# Substitutions in a nanobody directed at a Klebsormidium nitens PHD finger family protein

The target was a PHD finger family protein from the alga Klebsormidium nitens, possibly only one domain of it.

Target sequence: MGGKKQKEFKDIPEYHINGQEGEDTTVKVGDCVIMRPDAGELPYIGKVEKLFVAGEGKKQEKIKARWYYRPSEAKGGRRAFHGKAELFLSDHYDEVWAEAIMGKCRVHSFKKYIQMEDLGENDFYCRFEYKAQTGAFVPDKVAVYCLCEMPYNPDDPMVQCEKCRDWYHLKCVNLTKSTVRKLEVFFCDLCQKEPQETVESGDENARS

The site combined nonpolar strand residues, including Ile34, Met102 and Phe124, with loops bearing Leu42, Pro43, basic Arg36, Arg70 and Lys84, and acidic Glu41 and Glu121.

Starting nanobody: EVQLVESGGGLVQAGGSLRLSCVASGIDLGDNLYAWYRQPPGNERDWVATIYLDFPDDADSVKGRFTVSRDNAKNTLYLQMNSLEPEDTATYYCWDRDTKIWGQGTLVTVSS

Structure prediction before any mutation:
Amino acid sequence: MGGKKQKEFKDIPEYHINGQEGEDTTVKVGDCVIMRPDAGELPYIGKVEKLFVAGEGKKQEKIKARWYYRPSEAKGGRRAFHGKAELFLSDHYDEVWAEAIMGKCRVHSFKKYIQMEDLGENDFYCRFEYKAQTGAFVPDKVAVYCLCEMPYNPDDPMVQCEKCRDWYHLKCVNLTKSTVRKLEVFFCDLCQKEPQETVESGDENARS
Amino acid sequence: EVQLVESGGGLVQAGGSLRLSCVASGIDLGDNLYAWYRQPPGNERDWVATIYLDFPDDADSVKGRFTVSRDNAKNTLYLQMNSLEPEDTATYYCWDRDTKIWGQGTLVTVSS
């Protein structure tokens, strides 16, 4: 008579990091976790898709993780519009031991992240899914701004034109944080030069 | 330019404690890995501890005795060394993974 074969993994509601109680040390499905790496490597960041016990005993807790990639970890490398807190949600899944969890972090939608006021060091954002085998991004098109026509980077300050409502990088319009702070309103070069009536009647032939 | 400057080294008796500091300039501490390494006299540089965000990790040889931390407001990394042993004698360096920059080191001597 052979031993009983355990075909089912038992889902569990939570995992306590180092046996500690508390919101910051209790992991549940849907949470984002930081996983212990090899020495000298950056930790892995993953979303907990499943939390379960495999085999015998409760000391064999595991998660099914869906990995986030940092821009530097993805094909093509970090682009200028990628923020310091930006992550890509990959299609790369692993089952790993829960004991490798170092702690929790928060990965927000991009829309929520740029509206939040009290961001900490453990706050990240994600606006792209990343296909790990091909290097493709979803979406592959995003809104662009400024004369440089680049996507928004929350770490690269911008100012909005009060007339055209487009956003401009301070350096692209030759402003600094100190100079823009002193402005009540900003108008871009085109909106500052927009003629009204007299330009049309007075000097129409001289237009280049 | 990026610079790391260690301080806090010195002579200490076995069983004693010491706190090392590493002040960063030219960068702000962030989503990056920072590490402490040490070089015993006549030997290669060995990994001691790392910190990522507020999550530390340490080598088996110093497990439970050394604690790495960081203070972003002061742009400073710390290494708290407790229960020091003569084999902990070394020059201690901090390291920034993104820039690959090392500090100049601070000497720790642990006497019997």

Both chains were numbered sequentially, without antibody-specific numbering. Each mutant was made from the best nanobody so far, termed the template, and compared with it. All structures and binding outcomes were computed, and none was measured.

## CDR1 and CDR2 across the nonpolar patch

Binding after D31M, Y52Q and D54L was predicted to be worse than that of the template. In the template, Asp31 (CDR1) formed a salt bridge with target Arg70 and lay against target Phe124. Tyr52 (CDR2) covered target Ile34, Leu42 and Pro43 and hydrogen-bonded to target Arg70, while Asp54 grazed target Asn122. The mutant could not be placed reliably, perhaps for want of the charge or the ring.

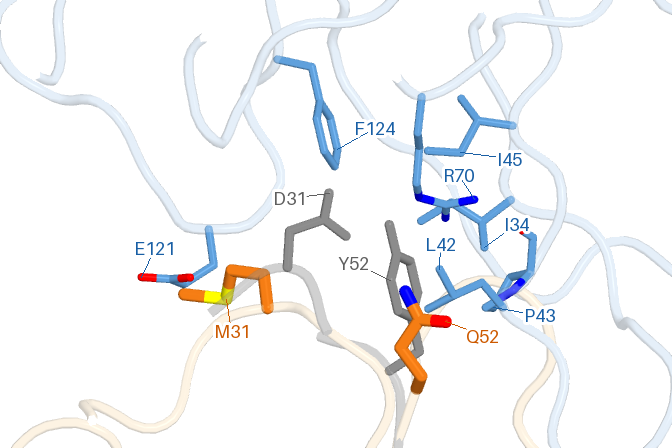
Y52Q and D31M overlaid on the template pose, with old side chains gray, new ones orange and target residues, including Leu42 and Arg70, blue. Each close-up shows one of several predicted models, with close polar atoms joined by dashes; the text follows the consensus of the predictions, so the two can differ.

Relative to the template, F55R, D57L and R97F gave weaker predicted binding and no dependable pose. Phe55 (CDR2) had rested on target Ile34, Met102 and Gly103, an unlikely home for a charge, and leucine could not reproduce the salt bridge from Asp57 to target Arg36. Arg97 (CDR3) had contacted target Leu42 and the Gly40 backbone.

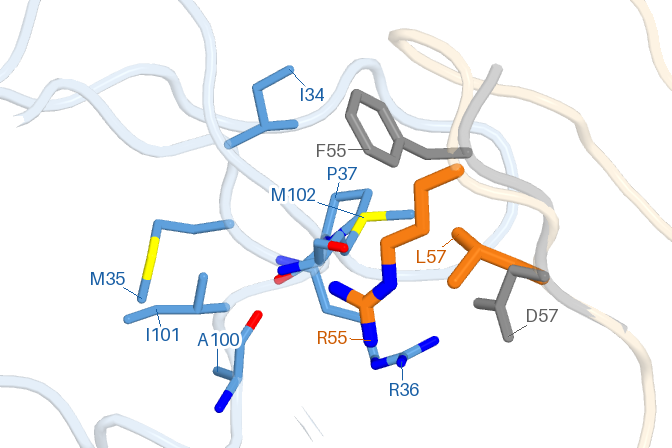
F55R and D57L overlaid on the template pose, near target Ile34, Arg36 and Met102.

The modelled consequence of D31Q, N32L and D57T for complex formation was a loss. Asn32 had only brushed target Leu42, but both aspartates had paired with target arginines. Removing those charges may explain why no convincing pose emerged.

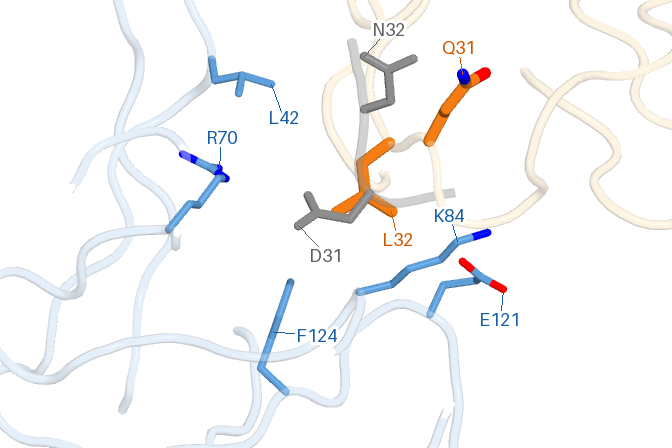
D31Q and N32L overlaid on the template pose, near target Leu42, Arg70 and Phe124.

For N32E, L33G and D57R, the predicted binding outlook was negative, and the pose was uncertain. Glycine removed the Leu33 side chain that had leaned on target Leu42, and Arg57 would plausibly repel target Arg36, the former partner of Asp57.

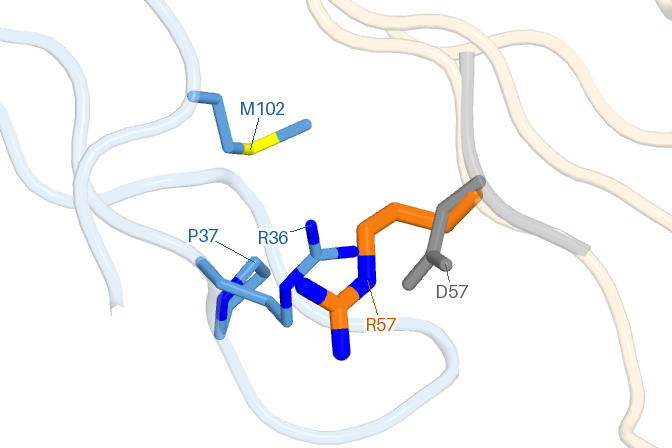
D57R overlaid on the template pose, near target Arg36, Pro37 and Met102.

With G30L, D31E and L33E, binding was expected to fall below that of the template, again without a trustworthy pose. Gly30 had made no lasting contact, and Glu31 retained the charge of aspartate. Glu33, however, would bring a carboxylate against nonpolar target Leu42, a possible liability.

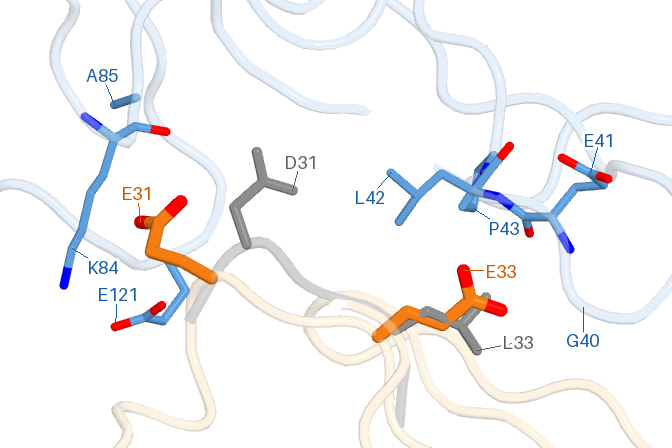
D31E and L33E overlaid on the template pose, near target Glu41, Leu42 and Lys84.

D31G, L53V and P56K compared unfavorably with the template in predicted binding and left the pose unresolved. Glycine could not pair with target Arg70, and valine shortened the side chain that had reached target Asn122 and Phe124. Pro56 had scarcely met target Met102 but may have stiffened CDR2. The starting nanobody remained the template.

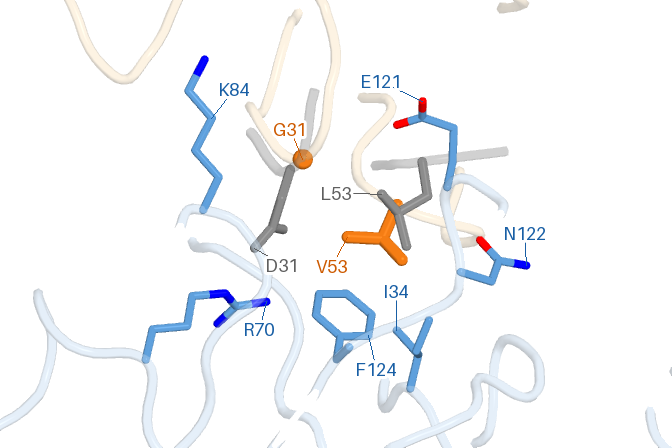
L53V and D31G overlaid on the template pose, near target Arg70, Asn122 and Phe124.

## CDR3 and the neighboring target loops

R97E brought a large predicted gain in complex formation and became the template. Glu97 kept the packing against target Leu42 but gave up the hydrogen bond to the target Gly40 backbone. Elsewhere, Asn32 gained a hydrogen bond to target Lys84 and framework Trp47 settled on target Gly40, while Asp31 left target Arg70 and Phe124. Because Glu97 formed no salt bridge, the benefit may have come from this reseating, or from a better overall charge match to the site's basic residues.

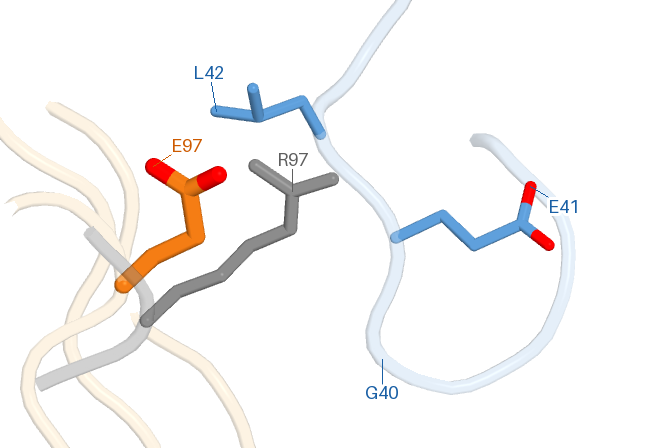
R97E beside target Gly40, Glu41 and Leu42.

The computed outlook for D98E was neutral, and the template was retained. Asp98 had lacked a stable partner, whereas the longer glutamate reached target Lys84. The cost of desolvating both charges may have offset this salt bridge.

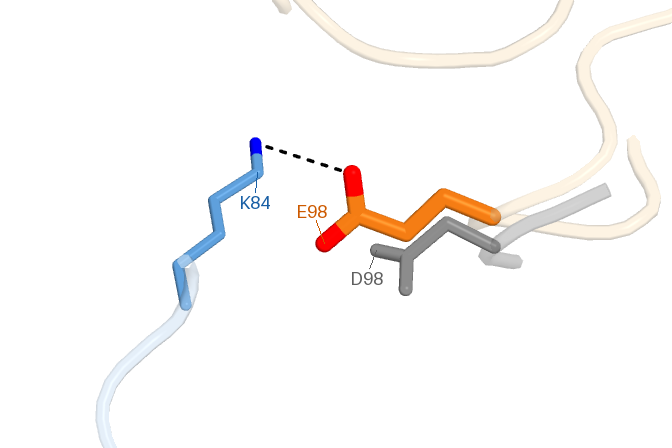
D98E beside target Lys84.

## The Lys84 and Glu121 edge and the adjoining patch

Binding after G30R, D31G and D54T was predicted to exceed that of the template, and all three were carried forward. Position 30, previously just touching target Glu121, now made a backbone hydrogen bond with target Lys84. Gly31 relieved the packing of acidic Asp31 against acidic target Glu121, and Thr54 hydrogen-bonded to target Asn122 where Asp54 had made no steady contact. Phe55 gained target Asn122 and Asp57 gained target Met102, although Leu53 lost target Glu121. Fewer acids near that glutamate may have helped, but no substitution was isolated.

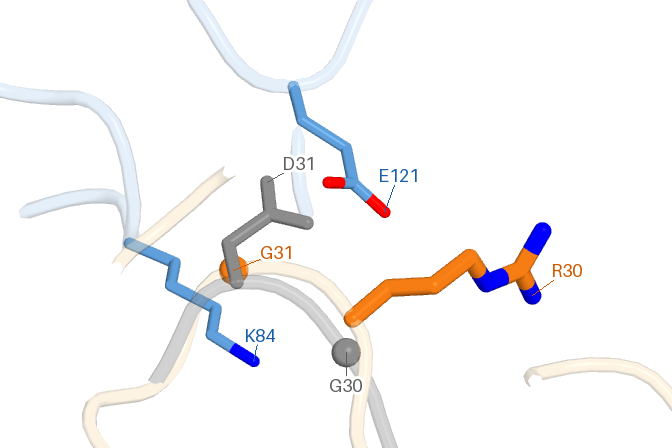
D31G and G30R beside target Lys84 and Glu121.

Against this template, G31S, Y52F and W95Y were computed to bind more weakly. Phe52 preserved the nonpolar packing but lacked the hydroxyl that bonded to target Arg70, a plausible cause. Ser31 lost a light touch on target Glu121, as did Tyr95 (CDR3) on target Gly40. The links from Thr54 to target Asn122 and from Asp57 to target Met102 also disappeared.

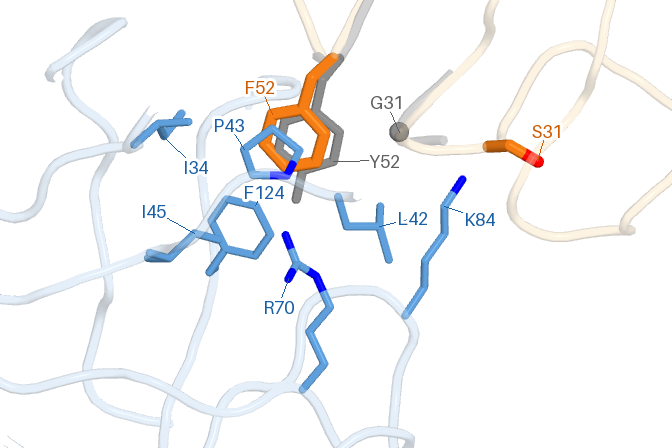
Y52F and G31S near target Leu42, Arg70 and Lys84.

N32T, Y52I and T54I caused a large predicted loss in complex formation, with no credible pose. The replaced residues had hydrogen-bonded to target Lys84, Arg70 and Asn122, respectively. Isoleucine side chains cannot form such bonds, and Ile52 also lacked the broad ring.

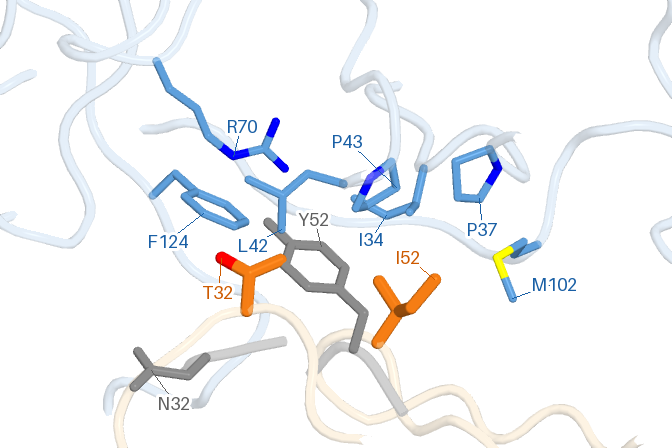
Y52I and N32T with target residues including Ile34, Leu42 and Arg70.

The outlook for L53G, E97R and T99N was negative in the model. Gly53 only skimmed target Glu121 and Asn122, whereas leucine had packed against target Asn122 and Phe124. Arg97 formed a salt bridge with target Glu41, and position 99 stayed unengaged. Tyr52 and Thr54 gained contacts near the vacated space, but Asp57 lost target Met102. Both the missing leucine and the return of arginine may have contributed.

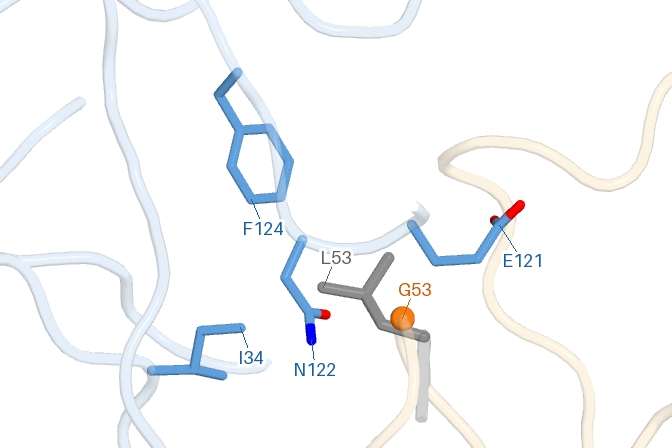
L53G near target Ile34, Glu121, Asn122 and Phe124.

Binding after D28R was predicted to be poorer than that of the template. Asp28 (CDR1) had lightly touched target Lys84, whereas arginine found no partner. Thr54 lost its bond to target Asn122, and Asp57 lost target Met102. Reversing the charge near the lysine may have disturbed the fit.

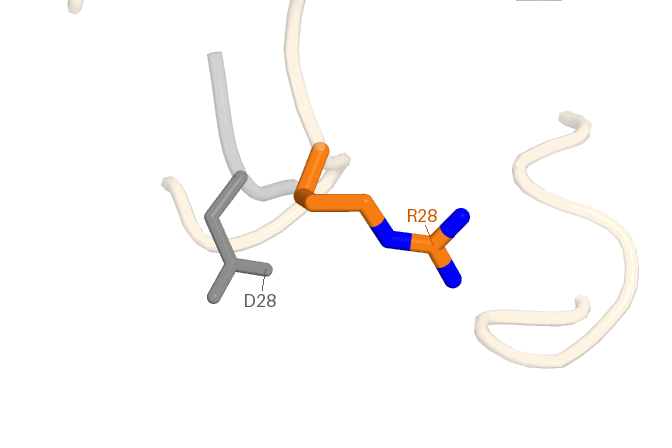
D28R, with no target residue close enough to be drawn.

Y52W was weaker than the template in predicted binding. Tryptophan extended the packing to target Ile45 and Phe124 but forfeited the hydrogen bond to target Arg70. Leu53 regained target Glu121, while nanobody Lys63 approached the like-charged target Arg36. The extra nonpolar surface apparently did not compensate.

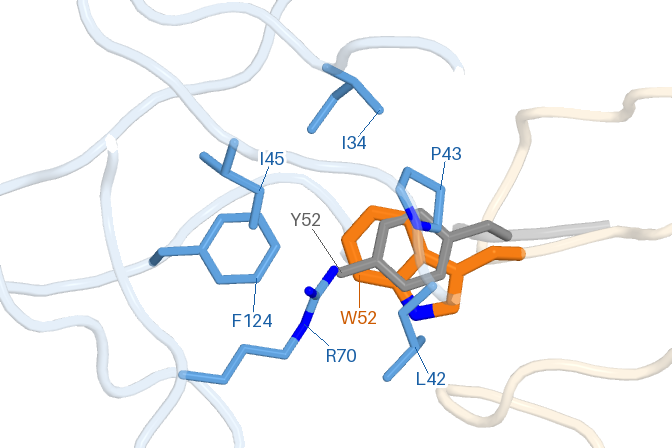
Y52W among target Ile34, Leu42, Pro43, Ile45, Arg70 and Phe124.

## CDR1 and CDR3 at the periphery

Y34M, D98E and T99N produced a predicted gain in complex formation and were kept. None of these positions contacted the target steadily before or after, so their own contacts did not explain the result. Leu53 newly packed against target Ile34, and Thr54 against target Glu121, suggesting an indirect adjustment of the loops.

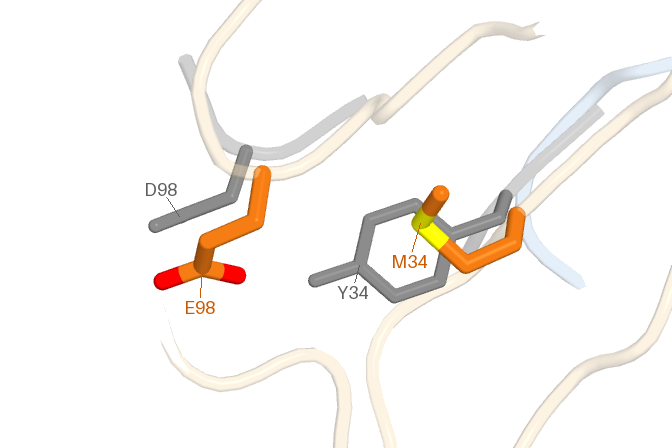
D98E and Y34M, with no target residue close enough to be drawn.

## The interface as a whole

The best design carried G30R, D31G, Y34M, D54T, R97E, D98E and T99N. Its predicted binding was far better than that of the starting nanobody, although the modelled interface was only moderately confident.

Final nanobody: EVQLVESGGGLVQAGGSLRLSCVASGIDLRGNLMAWYRQPPGNERDWVATIYLTFPDDADSVKGRFTVSRDNAKNTLYLQMNSLEPEDTATYYCWDEENKIWGQGTLVTVSS

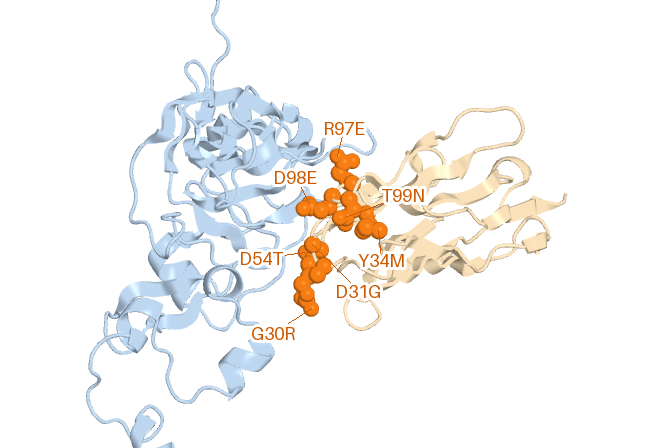
The final complex, with the target pale blue, the nanobody pale orange and side chains that differ from the start as orange spheres.

The predictions favored a nonpolar center, with nanobody Leu33 on target Leu42, Leu53 on target Ile34 and Phe124, and Phe55 on target Ile34 and Met102. Position 52 was best served by tyrosine, which combined ring packing with a hydrogen bond to target Arg70.

Around this center, the favored design paired Asp57 with target Arg36, Asn32 with target Lys84 and Thr54 with target Asn122. Arg30, Gly31 and the nanobody's framework Arg70 and Asn72 engaged target Glu121. Glutamate in place of arginine at position 97 was the clearest single predicted benefit.

The predictions disfavored arginine at position 28 and tryptophan at position 52. Shrinking or charging the nonpolar residues and removing the acid at position 57 also appeared unfavorable, though only in combined mutants. An added salt bridge or broader packing did not by itself ensure better predicted binding.